# Mutations in a minibinder against a Triticum BACK domain-containing protein

Target sequence: MELLRFMYCGKLRTAEPAILLDILMVADKFEVPSCMRDCSQLLTSLPMTTESALLYLDHPCSILIPATVHHLIVAAKDFLAKKYSDVHKFQDELMNMSLAGIEAIFSSTDLHVVNEDCLYRLLLKWARARYPELEERRKILSSHLIPLLRFSHK

Starting minibinder: SPPRRYTRRIVRALAAAGIPLTRSQQEQLLDFIEEYGPEEGLELALRLVAARRPDVSAERAIRIGRRALRQ

The predicted pose of the binder on its target:
């Protein structure tokens, strides 16, 4: 276990974001603030990518220890919003995006669209691709996507 | 066709109530009714309209549309 190794050696031996988040959660559970601080510092120093941003948004730590990872969540949302601000350019990548990623991109005030009709058509296309079953897609549209458009239509 | 008839009825009722839909919004209403049926499609489409038009109350528009659908 990497937490026990940290307690003996005082060093983290990995730079993989997923493993660091798991160590951070274990360190929080066992109240090891030096390990939590080192995990947070290392995670902050790692380059932000689409993969790591989605990991930070989708990882259980975003729900279970939100104050601890708040800066990572904010940075991840900002990264995605800026990288995918031209949604027409990145349409194929958006079709593979998780719900959390879509929410981060389409809630942003930086969103650059030529036509708002194109925006909702893209979201409907994504919903059909991600949720091919009618009942589940209906729920996602009503509970997540339509409220999201209210936020961004200004 | 029944979806087109439902759509026309809803559009007319909304216009009479001071909520005219654009051609694009009317096409989307028809698409939702065809895909999700008249009751669920109506609700989804009018919530989408209200999300994009802050002057439109979703609940009022849905109430008007449901009444028109039952005629």
């Amino acid at each position: 276990m990497e937490l026990l190794r940290f307690m003996y050696c005082g060093k983290l031996r990995t730079a993989e974001p997923a493993i660091l988040l798991d160590i951070l959660m274990v360190a929080d559970k066992f109240e090891v603030p030096s390990c939590m601080r080192d995990c947070s510092q290392l995670l902050t120093s790692l380059p932000m990518t689409t993969e790591s941003a989605l990991l930070y948004l989708d990882h259980p730590c975003s729900i279970l220890i939100p104050a601890t990872v708040h800066h990572l969540i904010v940075a991840a949302k900002d990264f995605l919003a800026k990288k995918y601000s031209d949604v027409h350019k990145f349409q194929d990548e958006l079709m593979n995006m998780s719900l959390a990623g879509i929410e981060a991109i389409f809630s942003s005030t930086d969103l650059h669209v030529v036509n708002e009709d194109c925006l909702y058509r893209l979201l409907l296309k994504w919903a059909r691709a991600r949720y091919p079953e009618l009942e589940e897609r209906r729920k996602i549209l009503s509970s997540h996507l339509i409220p999201l458009l209210r936020f961004s239509h200004k | 066709s029944p979806p087109r008839r439902y759509t026309r009825r809803i559009v007319r009722a909304l216009a009479a109530a001071g909520i005219p839909l654009t051609r694009s919004q009317q096409e989307q209403l028809l698409d939702f009714i065809e895909e999700y049926g008249p009751e669920e499609g109506l609700e989804l489409a009018l919530r989408l309209v209200a999300a994009r038009r802050p002057d439109v109350s979703a609940e009022r528009a849905i109430r008007i549309g449901r009444r028109a659908l039952r005629q």

All structures and outcomes described here come from computational prediction, and none is a measurement of binding.

## Round 1: E40→Q

Binder residue E40, in helix 3, lies against target R138 and forms a salt bridge with it. E40→Q likely makes the design a much looser binder than the reference, meaning the best design so far and, for now, the starting one. The mutant cannot be placed reliably on the target. Glutamine keeps the size of glutamate without its charge, which suggests that the starting arrangement relies on this ion pair.

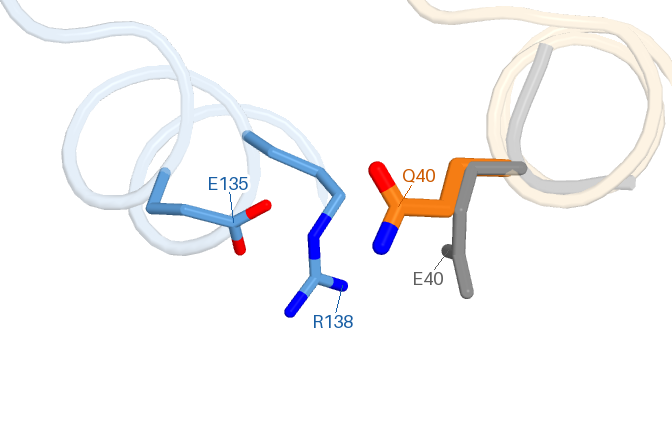
E40→Q near target E135 and R138, with the old side chain in gray, the new one in orange and target residues in blue. Each close-up shows one of several predicted models, with close polar atoms joined by dashes; the text counts only contacts that most of the models share.

## Round 2: F32→Y and E40→Q

F32, in binder helix 2, rests against target L124; here it gains a hydroxyl while E40 again loses its charge. With both mutations included, the binder is expected to fall far short of the reference, and its position is uncertain. E40→Q does as much alone, so the tyrosine cannot be judged, except that it offers no evident rescue.

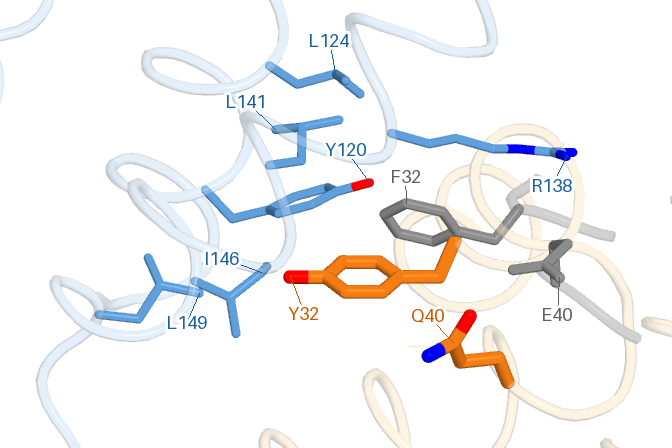
F32→Y and E40→Q with target residues including Y120, L124 and R138.

## Round 3: F32→V and P54→L

Valine replaces the ring that meets target L124, and leucine replaces P54, a binder loop residue with no lasting target contact. The pair leaves the predicted hold on the target looser than that of the reference. No dependable binding mode emerges. Valine may be too short to reach L124, or losing proline may relax the loop; the two effects cannot be separated.

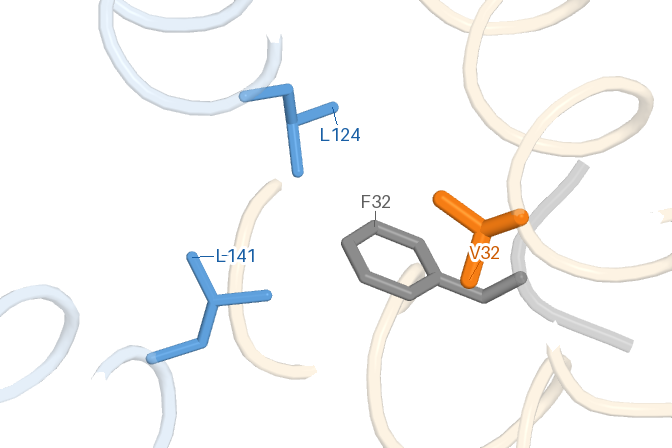
F32→V beside target L124 and L141.

## Round 4: Y36→L and E40→Q

Y36, in binder helix 2, contacts target L134 and L141 and hydrogen-bonds to R137. Combining Y36→L with E40→Q is predicted to destabilize the complex, and the binder has no well-defined placement. Leucine cannot make the hydrogen bond, yet the decline is milder than with E40→Q alone, so the leucine is not clearly at fault.

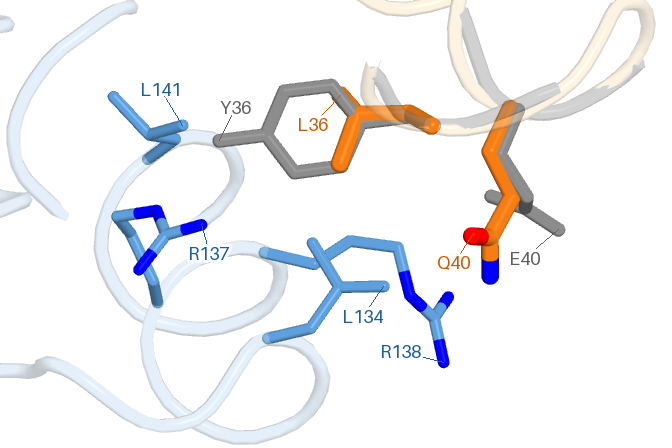
Y36→L and E40→Q, laid onto the earlier pose, with target L134, R137, R138 and L141.

## Round 5: F32→L and E35→K

In binder helix 2, F32 touches target L124, and E35 forms salt bridges with target R128 and R137. F32→L with E35→K likely gives a far looser binder than the reference. The modelled complex is unreliable. Repulsion between the lysine and the arginines is a plausible cause, although the leucine may contribute.

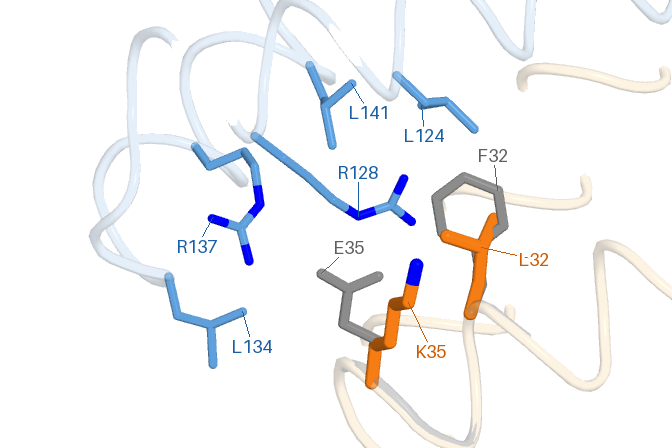
E35→K and F32→L, laid onto the earlier pose, with target L124, R128 and R137.

## Round 6: P3→E

P3, in binder helix 1, makes no sustained contact with the target. Carrying P3→E, the binder is expected to underperform the reference. Its position becomes uncertain, a result the contacts do not explain.

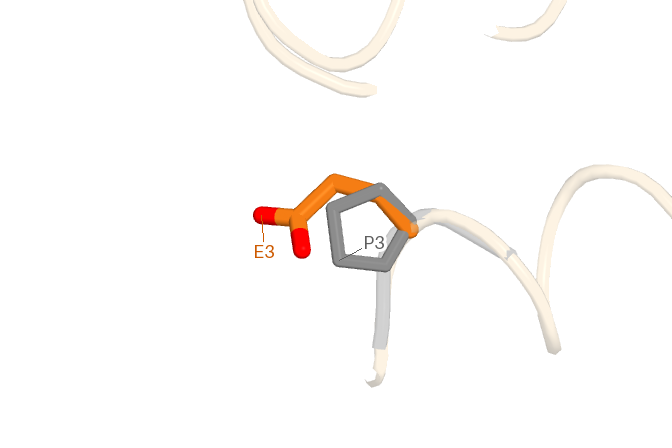
P3→E, laid onto the earlier pose, with no target residue close enough to be drawn.

## Round 7: A51→V

A51, in binder helix 3, touches target R150. A51→V tightens the predicted hold on the target, and this design becomes the reference. V51 reaches target I146 and L149 as well as R150, and binder L44 gains contact with I146. The larger, branched side chain probably fills a nonpolar space that alanine leaves open.

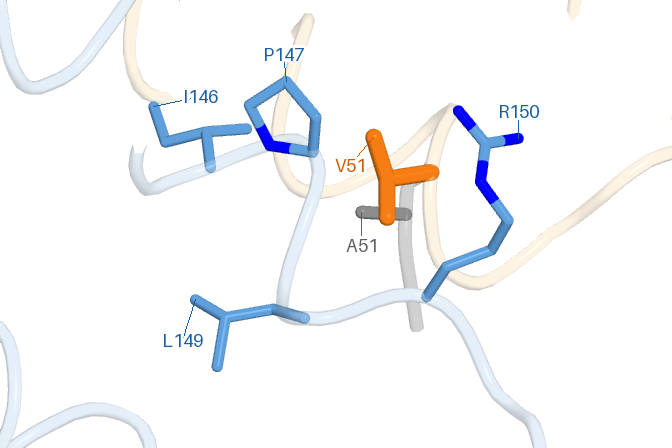
A51→V with target I146, P147, L149 and R150.

## Round 8: Y36→F and E40→Q

In the new reference, binder Y36 lies against target L134, R138 and L141 and hydrogen-bonds to R137, while E40 pairs with R138. Y36→F with E40→Q destabilizes the modelled complex.

The binder shifts, leaving F36 against target R138, L141 and I146 and Q40 without a steady partner. Binder E27 gains a salt bridge to target R121, and D31 contacts and hydrogen-bonds to Y120. However, binder F32 leaves L124, and L44 leaves R138 and S142. The new contacts apparently do not repay these losses.

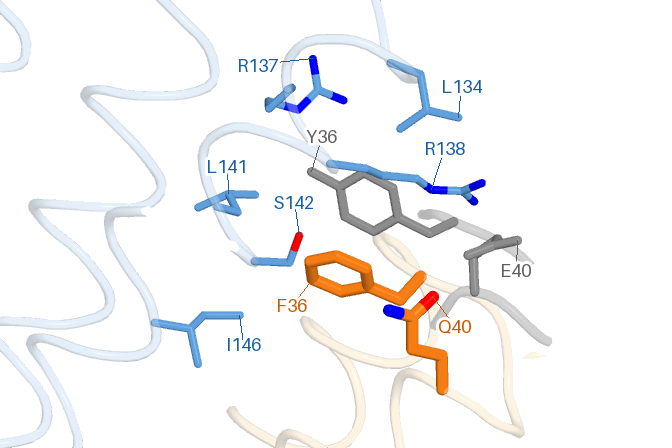
Y36→F and E40→Q with target residues including R137, R138, L141 and I146.

## Round 9: L48→R and R52→Q

In binder helix 3, L48 sits against target Y120, I146 and L149, and R52 forms a salt bridge with target E116. L48→R with R52→Q likely makes the binder much looser than the reference. No credible placement is found. Putting a charge on a hydrophobic patch and removing an ion pair could each be responsible.

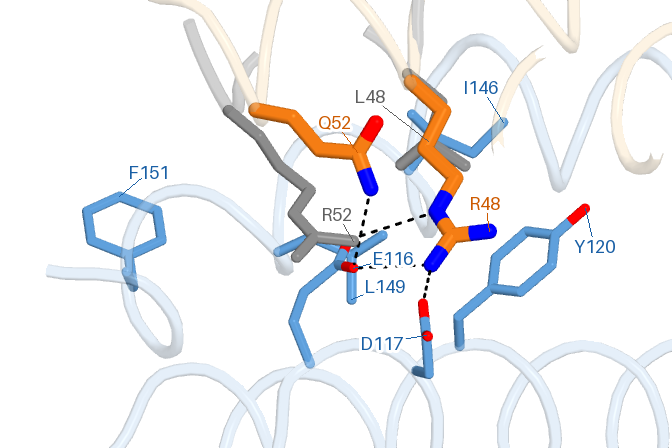
L48→R and R52→Q with target residues including E116, Y120, I146 and L149.

## Round 10: S57→D

S57 lies in a binder loop and has no regular target partner. With S57→D included, the binder is predicted to perform far below the reference. D57 also stays clear of the target, and binder L44 loses contact with target I146. That small change hardly explains so large a decline.

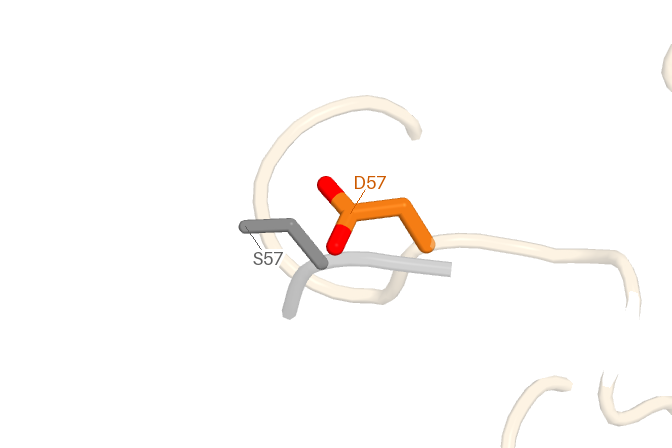
S57→D, with no target residue near enough to be drawn.

## Round 11: Y36→F

This mutation removes only the hydroxyl of binder Y36, the residue that hydrogen-bonds to target R137 and touches L134, R138 and L141. Y36→F leaves the computed hold looser than that of the reference.

F36 retains R138 and L141, but the binder moves. Its E27 pairs with target R121, and Q28 and D31 hydrogen-bond to Y120, the former through a backbone group. Meanwhile, F32 separates from L124, and E40 and L44 no longer lie against R138. The hydroxyl probably helps to fix the original orientation.

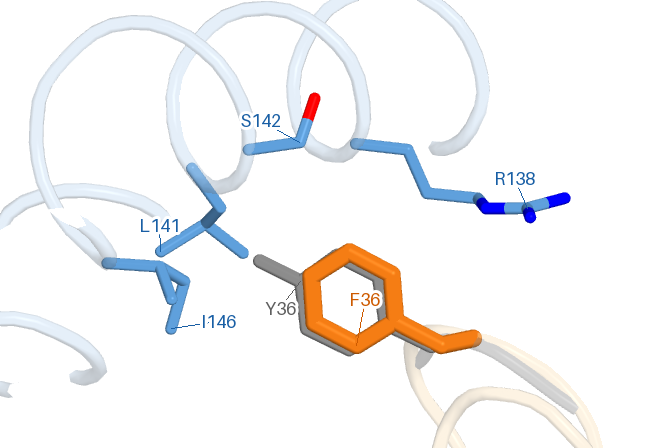
Y36→F, with the old binder laid onto the new pose, beside target R138, L141, S142 and I146.

## Round 12: L44→I

L44, in binder helix 3, nestles among target R138, L141, S142 and I146. L44→I is predicted to destabilize the complex severely, and the binder loses any definite position. Isoleucine branches closer to the backbone than leucine, a shape that may fit poorly while Y36 is present.

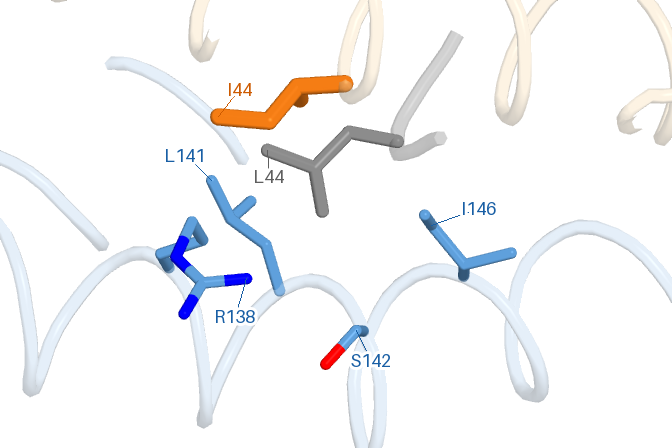
L44→I with target R138, L141, S142 and I146.

## Round 13: Y36→F and L44→I

Both mutations now enter together, at binder positions that share target R138 and L141, with Y36 also bonded to R137. The pair likely makes a tighter binder than the reference, and it is carried forward alongside V51.

The binder shifts again, with F36 against target R138, L141 and I146, and I44 against I146. As in round 11, E27 pairs with target R121, and Q28 and D31 hydrogen-bond to Y120. F32 leaves L124, and E40 gives up R138, salt bridge included. Each mutation is unfavorable alone, so the gain belongs to the combination; isoleucine plausibly suits the orientation that phenylalanine promotes.

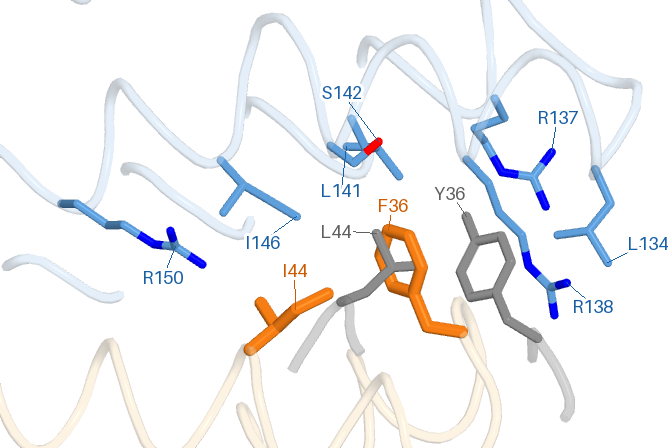
Y36→F and L44→I with target residues including R138, L141 and I146.

## Round 14: P3→E and R47→E

Binder P3 remains away from the interface, and R47, in helix 3, only grazes target R150. With P3→E and R47→E included, the binder is expected to outbind the reference, and both are retained.

E47 forms a salt bridge with R150, E3 finds no steady partner, and binder F36 loses contact with target I146. Turning a like-charge encounter into an ion pair is the likeliest explanation, especially as P3→E is unfavorable in round 6. R47→E is not tested alone, however.

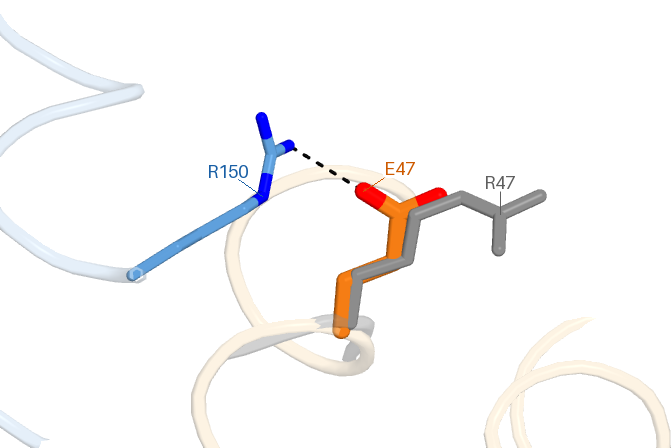
R47→E beside target R150.

## Round 15: E35→Q and E40→T

Binder E35 now bridges target R128 and R137, lies against L124 and L141, and makes a backbone hydrogen bond with R138, whereas E40 merely brushes S142. E35→Q with E40→T leaves the predicted hold far looser than that of the reference. The complex cannot be modelled with confidence. Since E40 now touches so little, the lost charge at position 35 is the more probable cause.

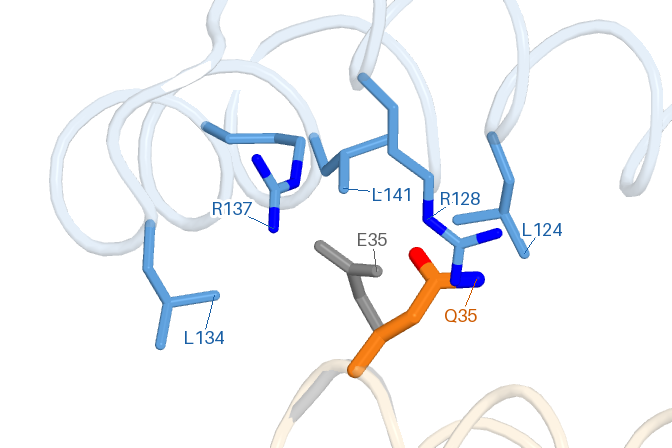
E35→Q, laid onto the earlier pose, with target residues including R128 and R137.

## Round 16: E35→R and L48→M

Arginine replaces the binder glutamate that bridges target R128 and R137, and methionine replaces L48, now against target L149 and R150. The computed outcome is a strongly destabilized complex, with no settled position for the binder. Charge repulsion would fit the results with lysine and the value of an acid suggested by glutamine, although methionine's share is unknown.

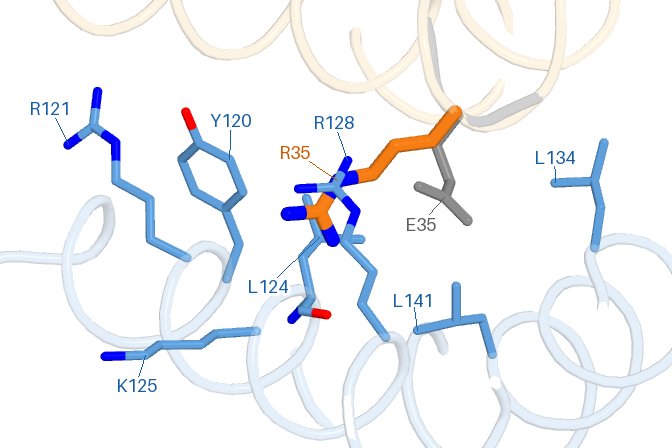
E35→R, laid onto the earlier pose, with target residues including L124, K125 and R128.

## Round 17: F32→L and L48→G

Binder F32 now contacts target Y120 and I146, and L48 contacts L149 and R150. F32→L with L48→G likely makes the binder neither tighter nor looser, and the reference is kept.

L32 retains Y120, while G48 only skims I146 and L149. The binder shifts so that Q28 hydrogen-bonds to target E116 and D117, and S24 trades its hydrogen bond to D117 for simple contact. Binder D31 no longer lies against Y120, nor E35 against L124. The new polar contacts may offset the reduced hydrophobic packing.

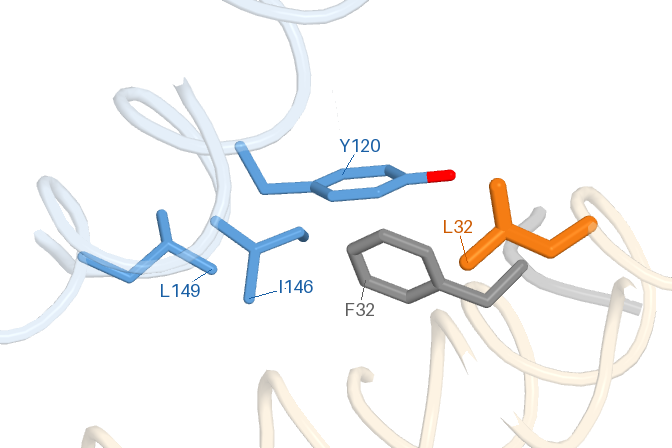
F32→L with target Y120, I146 and L149.

## The final design

The best design overall is that of round 14, carrying P3→E, Y36→F, L44→I, R47→E and A51→V. It is predicted to bind far better than the starting design, and its interface is modelled with confidence.

Final sequence: SPERRYTRRIVRALAAAGIPLTRSQQEQLLDFIEEFGPEEGLEIALELVAVRRPDVSAERAIRIGRRALRQ

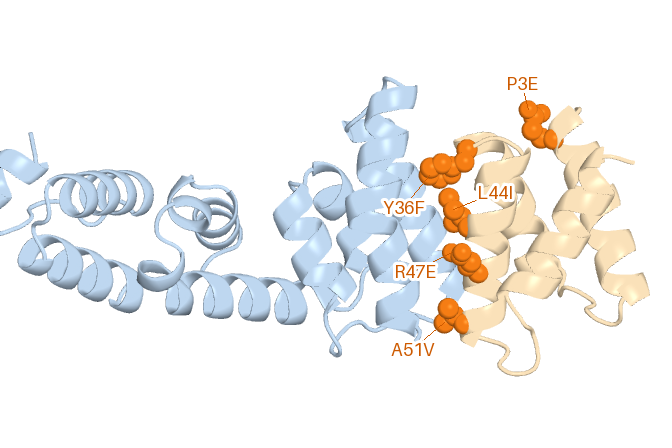
The final complex, with the target in pale blue, the binder in pale orange and side chains that differ from the start as orange spheres.

## What the predictions favor on this target

The predictions favor acidic binder residues opposite the target's arginines: E35 at R128 and R137, E47 at R150, and E27 at R121. Every design lacking E35 fares far worse, although each carries a second mutation. E40 matters in the starting orientation, but its salt bridge is absent from the final one. Binder R52 complements target E116, while S24 hydrogen-bonds to D117, and Q28 and D31 to Y120.

The hydrophobic part of the site favors nonpolar side chains of matching shape. Binder F32 covers target Y120 and I146, F36 meets R138 and L141, I44 meets I146, and L48 meets L149 and R150. F36 and I44 are favored only as a pair, whereas positions 32 and 48 tolerate being made smaller together. Valine is favored over alanine at 51 when introduced, though it is not among the final design's main contacts.

The predictions argue against neutral or positive residues at 35, against L48→R combined with R52→Q, and against aspartate at 57, whose large penalty shows that positions away from the interface cannot be assumed harmless.